Side-chain changes in a minibinder against a Cyanophyceae GTP-binding protein

The target was a GTP-binding protein from Cyanophyceae: MQTLSKKICLVGDYAVGKTSLIRRFVDRQFSDRYLSTIGVKISRKIVPVPLPDPSLDRASERPEPMELQLLIWDVEGQTKFQRIAPSYLQGSSGAIVVADATRPDTVSHLRDHANLVRSVSPTSVVILAINKVDLMDESHKHHLQLQVETLLAGVTYSLYWTSAKSGSNVDEIFSELALSMVQPAISRGR

The starting binder had 66 residues: MTARERFILIQEVNQEFGDKYSELLFDNEEALESGTLTKEAYLEFKSGVMEAKLRRRRAIKEILNN

This is the structural model for those sequences.
């Protein structure tokens, strides 16, 4: 059995629900640990990662999946980006860039936040989340979908519509991130 | 080794450091935030961070020399 640790970051404007997404994913058994000396919270969850290829794992001769220890940094708010040294994002293997479905200005900032992550950690996997979808009506949802299509024209990011309250796509977005972070090592064989 | 291969390997080294630093912070959170952190516990934490930084530096130097 092998357990790999991976730093991932939550990124986004103030009050988009970054902390709520982490709590929903990690389970309330883990306390929130705010490291005031460095302005972050770190949460931990060990997740199994599916074996990369059924043909390589024929007959399940290796029954244990690879385990990934996610060390989840909560990088809060707009002003936190201005205060956070590159070392807080540096070395991350992945990031979830979060916006609030009820606040279109936060959605308009998604691309800039993703670019910031890529500028500090160029090979980091970046997935976008539009959170709080449980609070949207259909008219606002349609409007927001058009905004997102325009904002992301010409770029390719995976995007999920999430709700920490209902749990919609919470496990899915973290699982997608975990799988994406390990695929290059597995697929390279090196 | 190509410049692209070197770039990728350096990013992997940086990510290994980020992973280790995150572990050190998480494992030592109580001591760091208690306000009662002993001098010995703080120095041990700092030593762990410095060891991780040294390992990163050596690995990058080796990549650049190949």
């Amino acid at each position: 059995m092998q357990t790999l640790s991976k730093k991932i970051c939550l990124v986004g404007d103030y009050a988009v629900g970054k902390t709520s997404l982490i709590r929903r994913f990690v389970d309330r058994q883990f306390s929130d640990r705010y490291l005031s000396t460095i302005g972050v919270k770190i949460s931990r969850k060990i997740v199994p990662v599916p074996l990369p290829d059924p043909s390589l794992d024929r007959a399940s001769e290796r029954p244990e999946p690879m385990e990934l220890q996610l060390l989840i940094w909560d990088v809060e708010g707009q002003t936190k980006f201005q205060r956070i040294a590159p070392s807080y994002l540096q070395g991350s293997s992945g990031a979830i860039v979060v916006a609030d479905a009820t606040r279109p200005d936060t959605v308009s900032h998604l691309r800039d936040h993703a670019n910031l992550v890529r500028s500090v950690s160029p090979t980091s996997v970046v997935i976008l989340a539009i959170n709080k979808v449980d609070l949207m009506d259909e008219s606002h949802k349609h409007h927001l979908q058009l905004q997102v299509e325009t904002l992301l024209a010409g770029v390719t990011y995976s995007l999920y519509w999430t709700s920490a309250k209902s749990g919609s796509n919470v496990d899915e977005i973290f699982s997608e991130l975990a799988l994406s972070m390990v695929q290059p090592a597995i697929s390279r064989g090196r | 080794m190509t410049a692209r291969e070197r770039f990728i390997l350096i990013q992997e080294v940086n990510q290994e450091f980020g992973d280790k630093y995150s572990e050190l912070l998480f494992d030592n959170e109580e001591a760091l935030e208690s306000g009662t952190l002993t001098k010995e516990a703080y120095l041990e934490f700092k030593s762990g961070v410095m060891e991780a930084k040294l390992r990163r530096r050596r690995a990058i130097k080796e990549i650049l020399n190949n």

Every structure and change in binding described here was predicted, and none was measured.

The first round tried L25Y in the binder's first helix, where leucine lay against the target's L35, I42 and W73. When L25Y was introduced into the starting design, predicted binding was greatly weakened. The variant could not be placed reliably, perhaps because tyrosine was too large and polar for this hydrophobic patch.

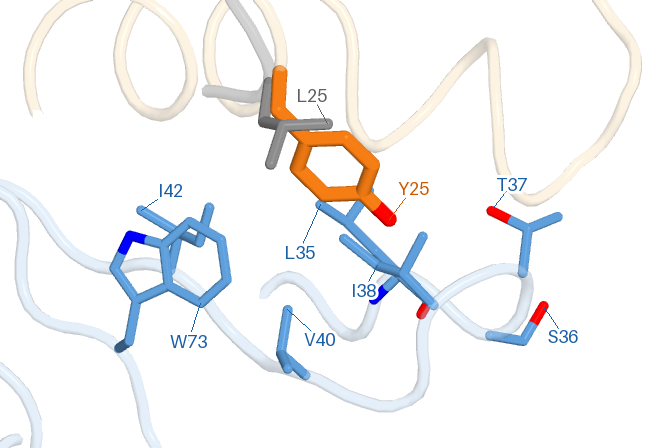
L25Y overlaid on the earlier pose, with the old side chain gray, the new one orange and target residues, including L35, I42 and W73, blue. Dashes in these pictures mark polar contacts in a single prediction; some don't hold up in repeat predictions, and the text doesn't count them.

Q15S shortened a glutamine that touched the target's S92 and S93 and hydrogen-bonded to T123 and the S92 backbone. The prediction placed it far below the starting design. No dependable complex emerged, and serine was probably too short to reach these loops.

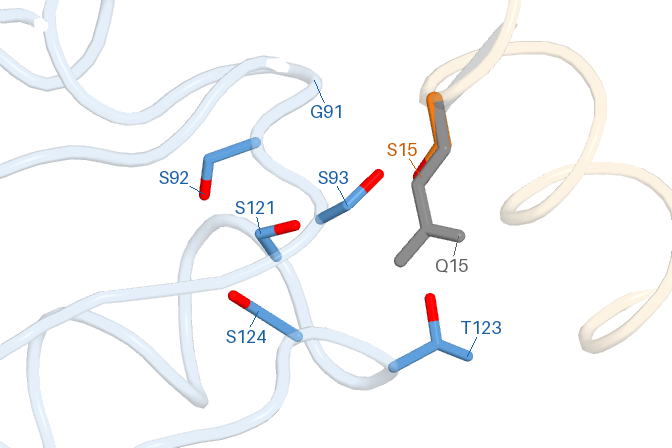
Q15S with target residues S92, S93 and T123.

E33K reversed the charge of a glutamate that touched the target's L35 and hydrogen-bonded to S36, including its backbone. The change sharply decreased the binder's predicted affinity. The binding geometry became uncertain, possibly because lysine could not accept hydrogen bonds as the carboxylate had.

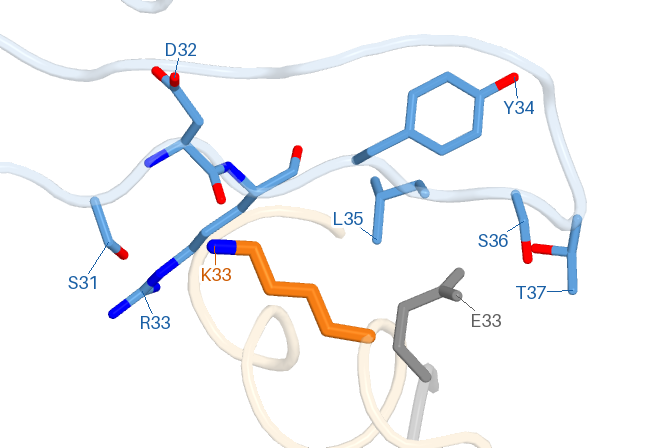
E33K overlaid on the earlier pose, near target residues R33, L35 and S36.

E33I put a branched hydrocarbon in place of the same glutamate. Carrying it, the binder was expected to interact far more weakly than the starting design. Again there was no reliable pose, and the two changes together suggested a need for an acidic, hydrogen-bond-accepting group here.

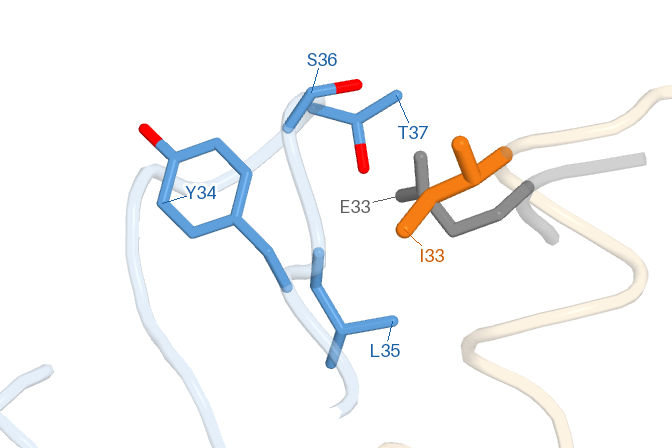
E33I overlaid on the earlier pose, near target residues L35 and S36.

L32K replaced a leucine that had no lasting contact with the target. With this change, predicted binding improved, and the variant became the best design so far. The lysine made no consistent contact either, but the binder's E30 gained salt bridges to the target's R33 and R44. Meanwhile, binder F26 lost target S43, and binder E33 lost target L35 and the S36 backbone bond. The benefit was probably indirect, with the helix settling so that E30 could pair with the arginines.

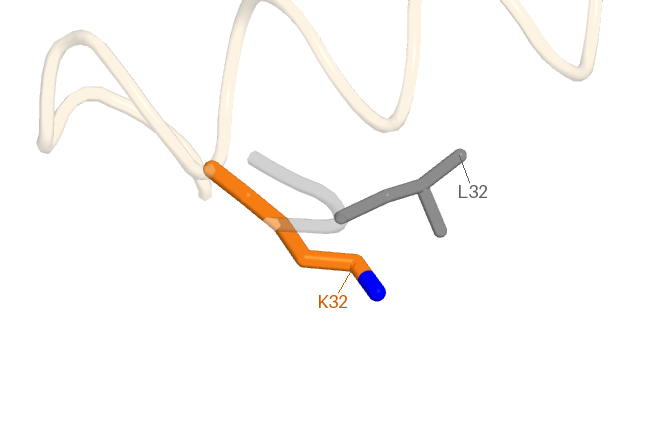
L32K, with the old binder overlaid on the new pose and no target residue close enough to draw.

With K32 carried forward, G18W enlarged a glycine that only grazed the target's K7 and G91. Its computed binding fell far below that of the best design so far. No trustworthy placement was found, suggesting too little room for an indole ring.

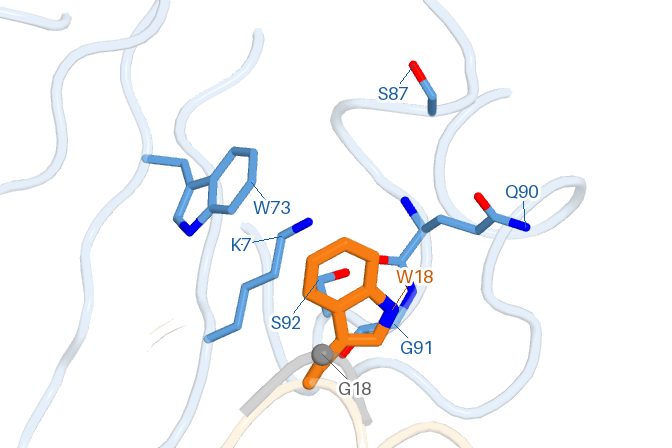
G18W overlaid on the earlier pose, near target residues K7, W73 and G91.

E29D removed one methylene from a glutamate resting against the target's R33 and L35. This greatly decreased predicted affinity. Aspartate kept both contacts and binder F26 regained target S43, but binder E30 lost its salt bridge to target R33. The shorter side chain may have held its contacts only by shifting the helix at that bridge's expense.

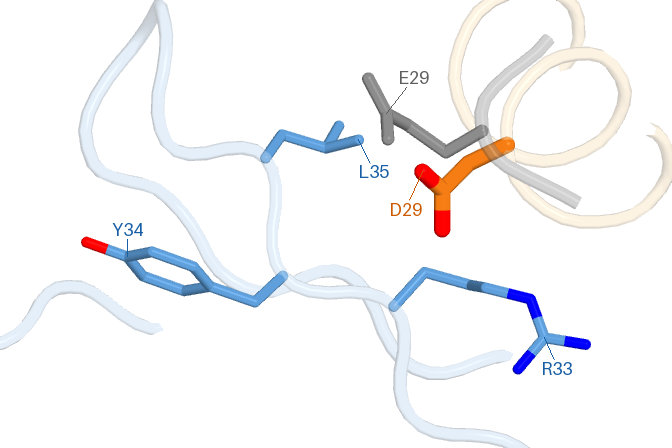
E29D with target residues R33, Y34 and L35.

S22W replaced a serine that sat against the target's L71 and W73 and hydrogen-bonded to the latter. Carrying S22W, the binder formed a far weaker modelled interaction than the best design so far. Its position was unresolved, and tryptophan probably crowded the site while removing the serine's hydrogen bond.

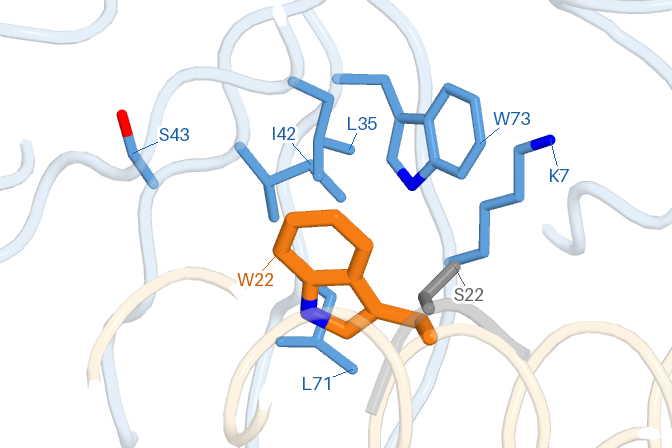
S22W overlaid on the earlier pose, near target residues I42, L71 and W73.

Q15L exchanged the glutamine, now touching the target's S93 and hydrogen-bonding to T123, for a nonpolar residue. When it was introduced, predicted binding was essentially unchanged, and Q15 stayed. Leucine leaned on the target's G91 instead. Compared with serine, tested before L32K, this suggested that filling the space mattered more than a particular hydrogen bond.

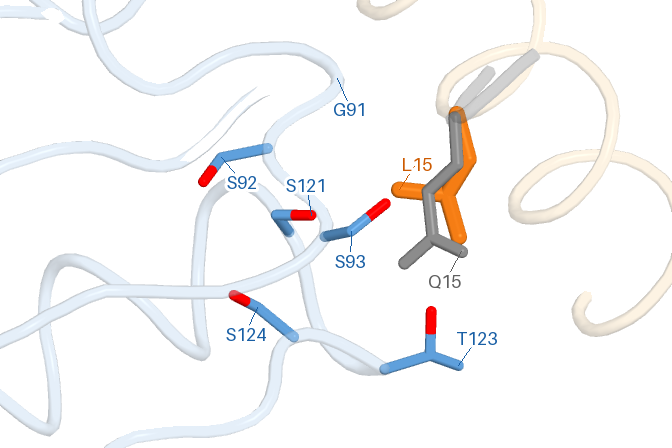
Q15L with target residues G91, S93 and T123.

E29R reversed the charge of the glutamate beside the target's R33 and L35. The prediction put it about level with the best design so far, so E29 remained. Arginine kept only the R33 contact. Since the short, acidic aspartate had fared much worse, length appeared to count for more than charge.

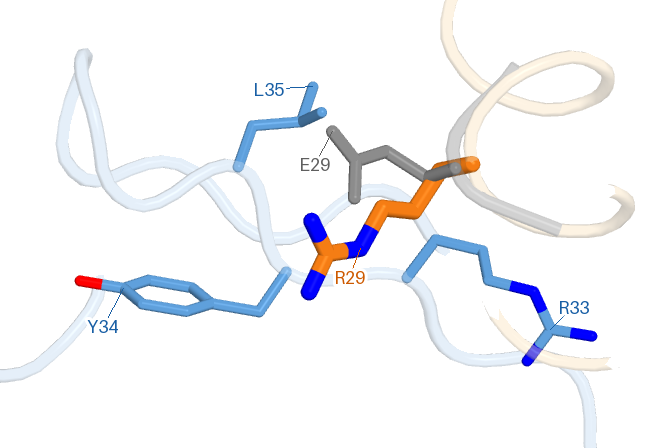
E29R with target residues R33, Y34 and L35.

F26L removed an aromatic ring that spanned the target's S31, R33, I42, R44 and L71. The change lowered expected affinity steeply. Leucine still met R33, I42 and R44 but missed S31 and L71, and was probably too small to cover this broad site.

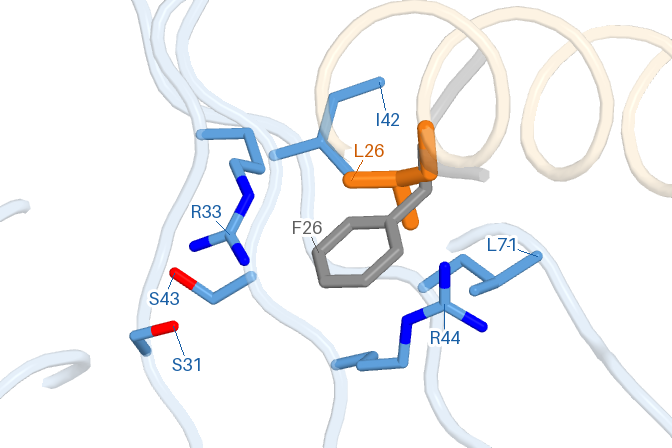
F26L with target residues S31, R33, I42, R44 and L71.

D19G removed a side chain that touched the target's S5 and K6, formed a salt bridge with K6 and hydrogen-bonded to the K7 backbone. Carrying D19G, the binder was predicted to bind more strongly than the best design so far, and G19 was kept alongside K32. Glycine only brushed the target's S5, K6, K7, L71 and G91, while binder I8 gained contact with target I186 and binder F26 with target S43. Losing the side chain may have let the helix sit closer, outweighing polar contacts that carried a cost in shedding water.

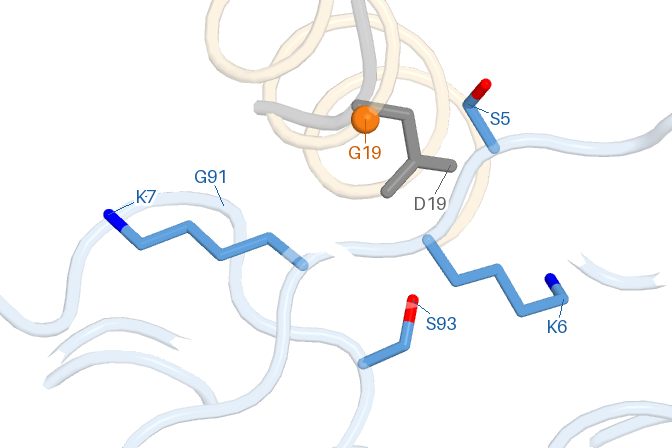
D19G with target residues S5, K6 and K7.

E23W replaced a glutamate hydrogen-bonded to the target's S5. Introducing it left modelled binding about the same, and it was not adopted. Tryptophan lay against the target's R44 and Q69, but the binder's D27 and E30 lost their salt bridges to R44, and its F26 lost target S43. The gains and losses plausibly cancelled.

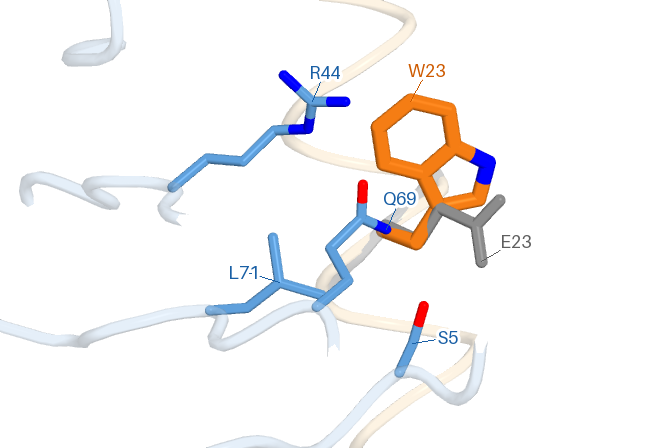
E23W with target residues S5, R44 and Q69.

F7L trimmed a phenylalanine resting on the target's P122. Its computed binding was roughly level with the best design so far, which kept F7. Leucine made no persistent contact, so the ring's contact with the proline probably contributed little.

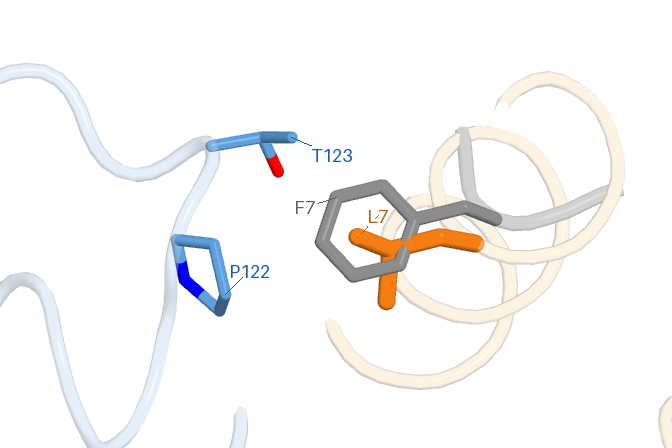
F7L with target residues P122 and T123.

F26D put a carboxylate in place of the ring, which now touched the target's S31, D32, R33, I42, S43, R44 and L71. The change greatly reduced predicted affinity. No reliable complex was obtained. Despite the nearby arginines, aspartate presumably covered even less of the site than leucine and suited the target's nonpolar I42 and L71 poorly.

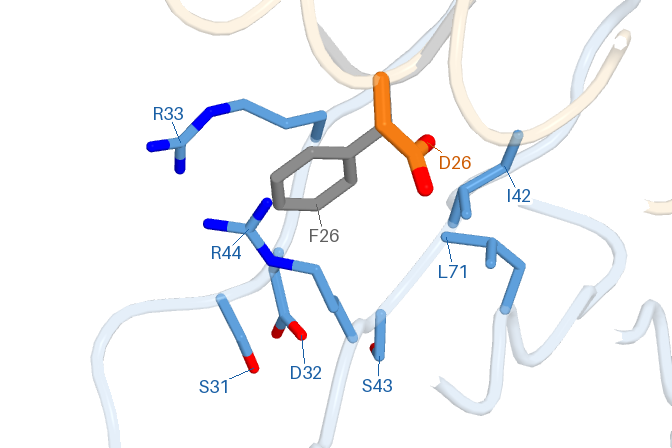
F26D overlaid on the earlier pose, near target residues R33, I42, R44 and L71.

I8V shortened the isoleucine lying against the target's I186. With valine, the predicted interaction roughly matched that of the best design so far, and I8 was retained. Valine lost I186 and only skimmed the target's A185, suggesting that the I186 contact was not the main benefit of D19G.

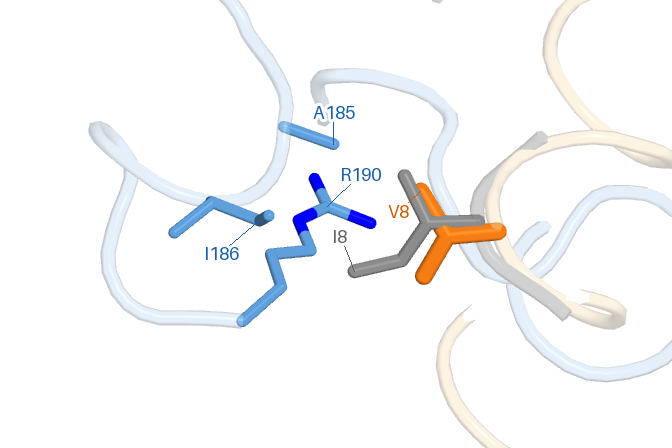
I8V with target residues A185, I186 and R190.

E23K reversed the charge of the glutamate bonded to the target's S5. When it was introduced, expected binding hardly changed, and E23 stayed. Lysine made only glancing contact with the target's S5, Q69 and L71. As with tryptophan, the hydrogen bond appeared dispensable.

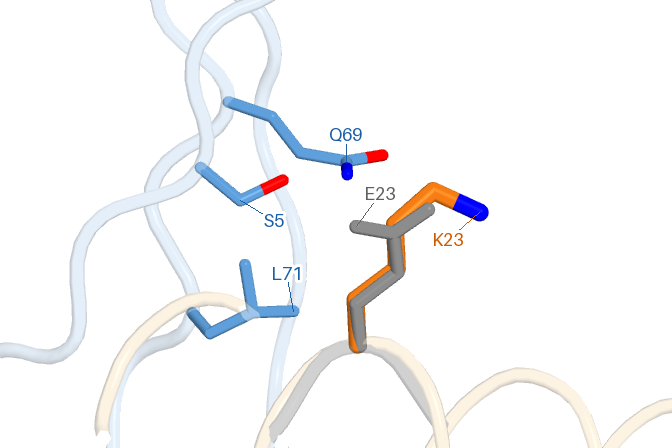
E23K with target residues S5, Q69 and L71.

The best design overall carried L32K and D19G, had a confidently modelled interface and was predicted to bind far better than the start: MTARERFILIQEVNQEFGGKYSELLFDNEEAKESGTLTKEAYLEFKSGVMEAKLRRRRAIKEILNN

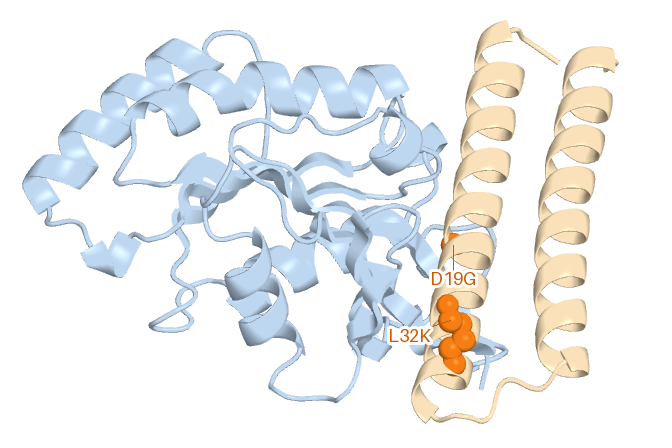
The final complex, with the target pale blue, the binder pale orange and the changed positions, D19G and L32K, as orange spheres.

The predictions favored an interface carried by the binder's first helix, with F26, L25 and a small S22 covering the target's L35, I42, L71 and W73. Beside this patch they favored acidic residues: in the final model, the binder's D27, E30 and E33 formed salt bridges with one or both of the target's R33 and R44. Binder positions 15 and 29 seemed to need reach more than a particular chemistry. Glycine was preferred to the single alternative seen at each of 18 and 19, and lysine to leucine at 32, while positions 7, 8 and 23 tolerated the changes tried.

The changes to avoid, by these predictions, were bulky aromatic residues at 18, 22 or 25, shorter side chains at 15 or 29, and loss of either the ring at 26 or the glutamate at 33.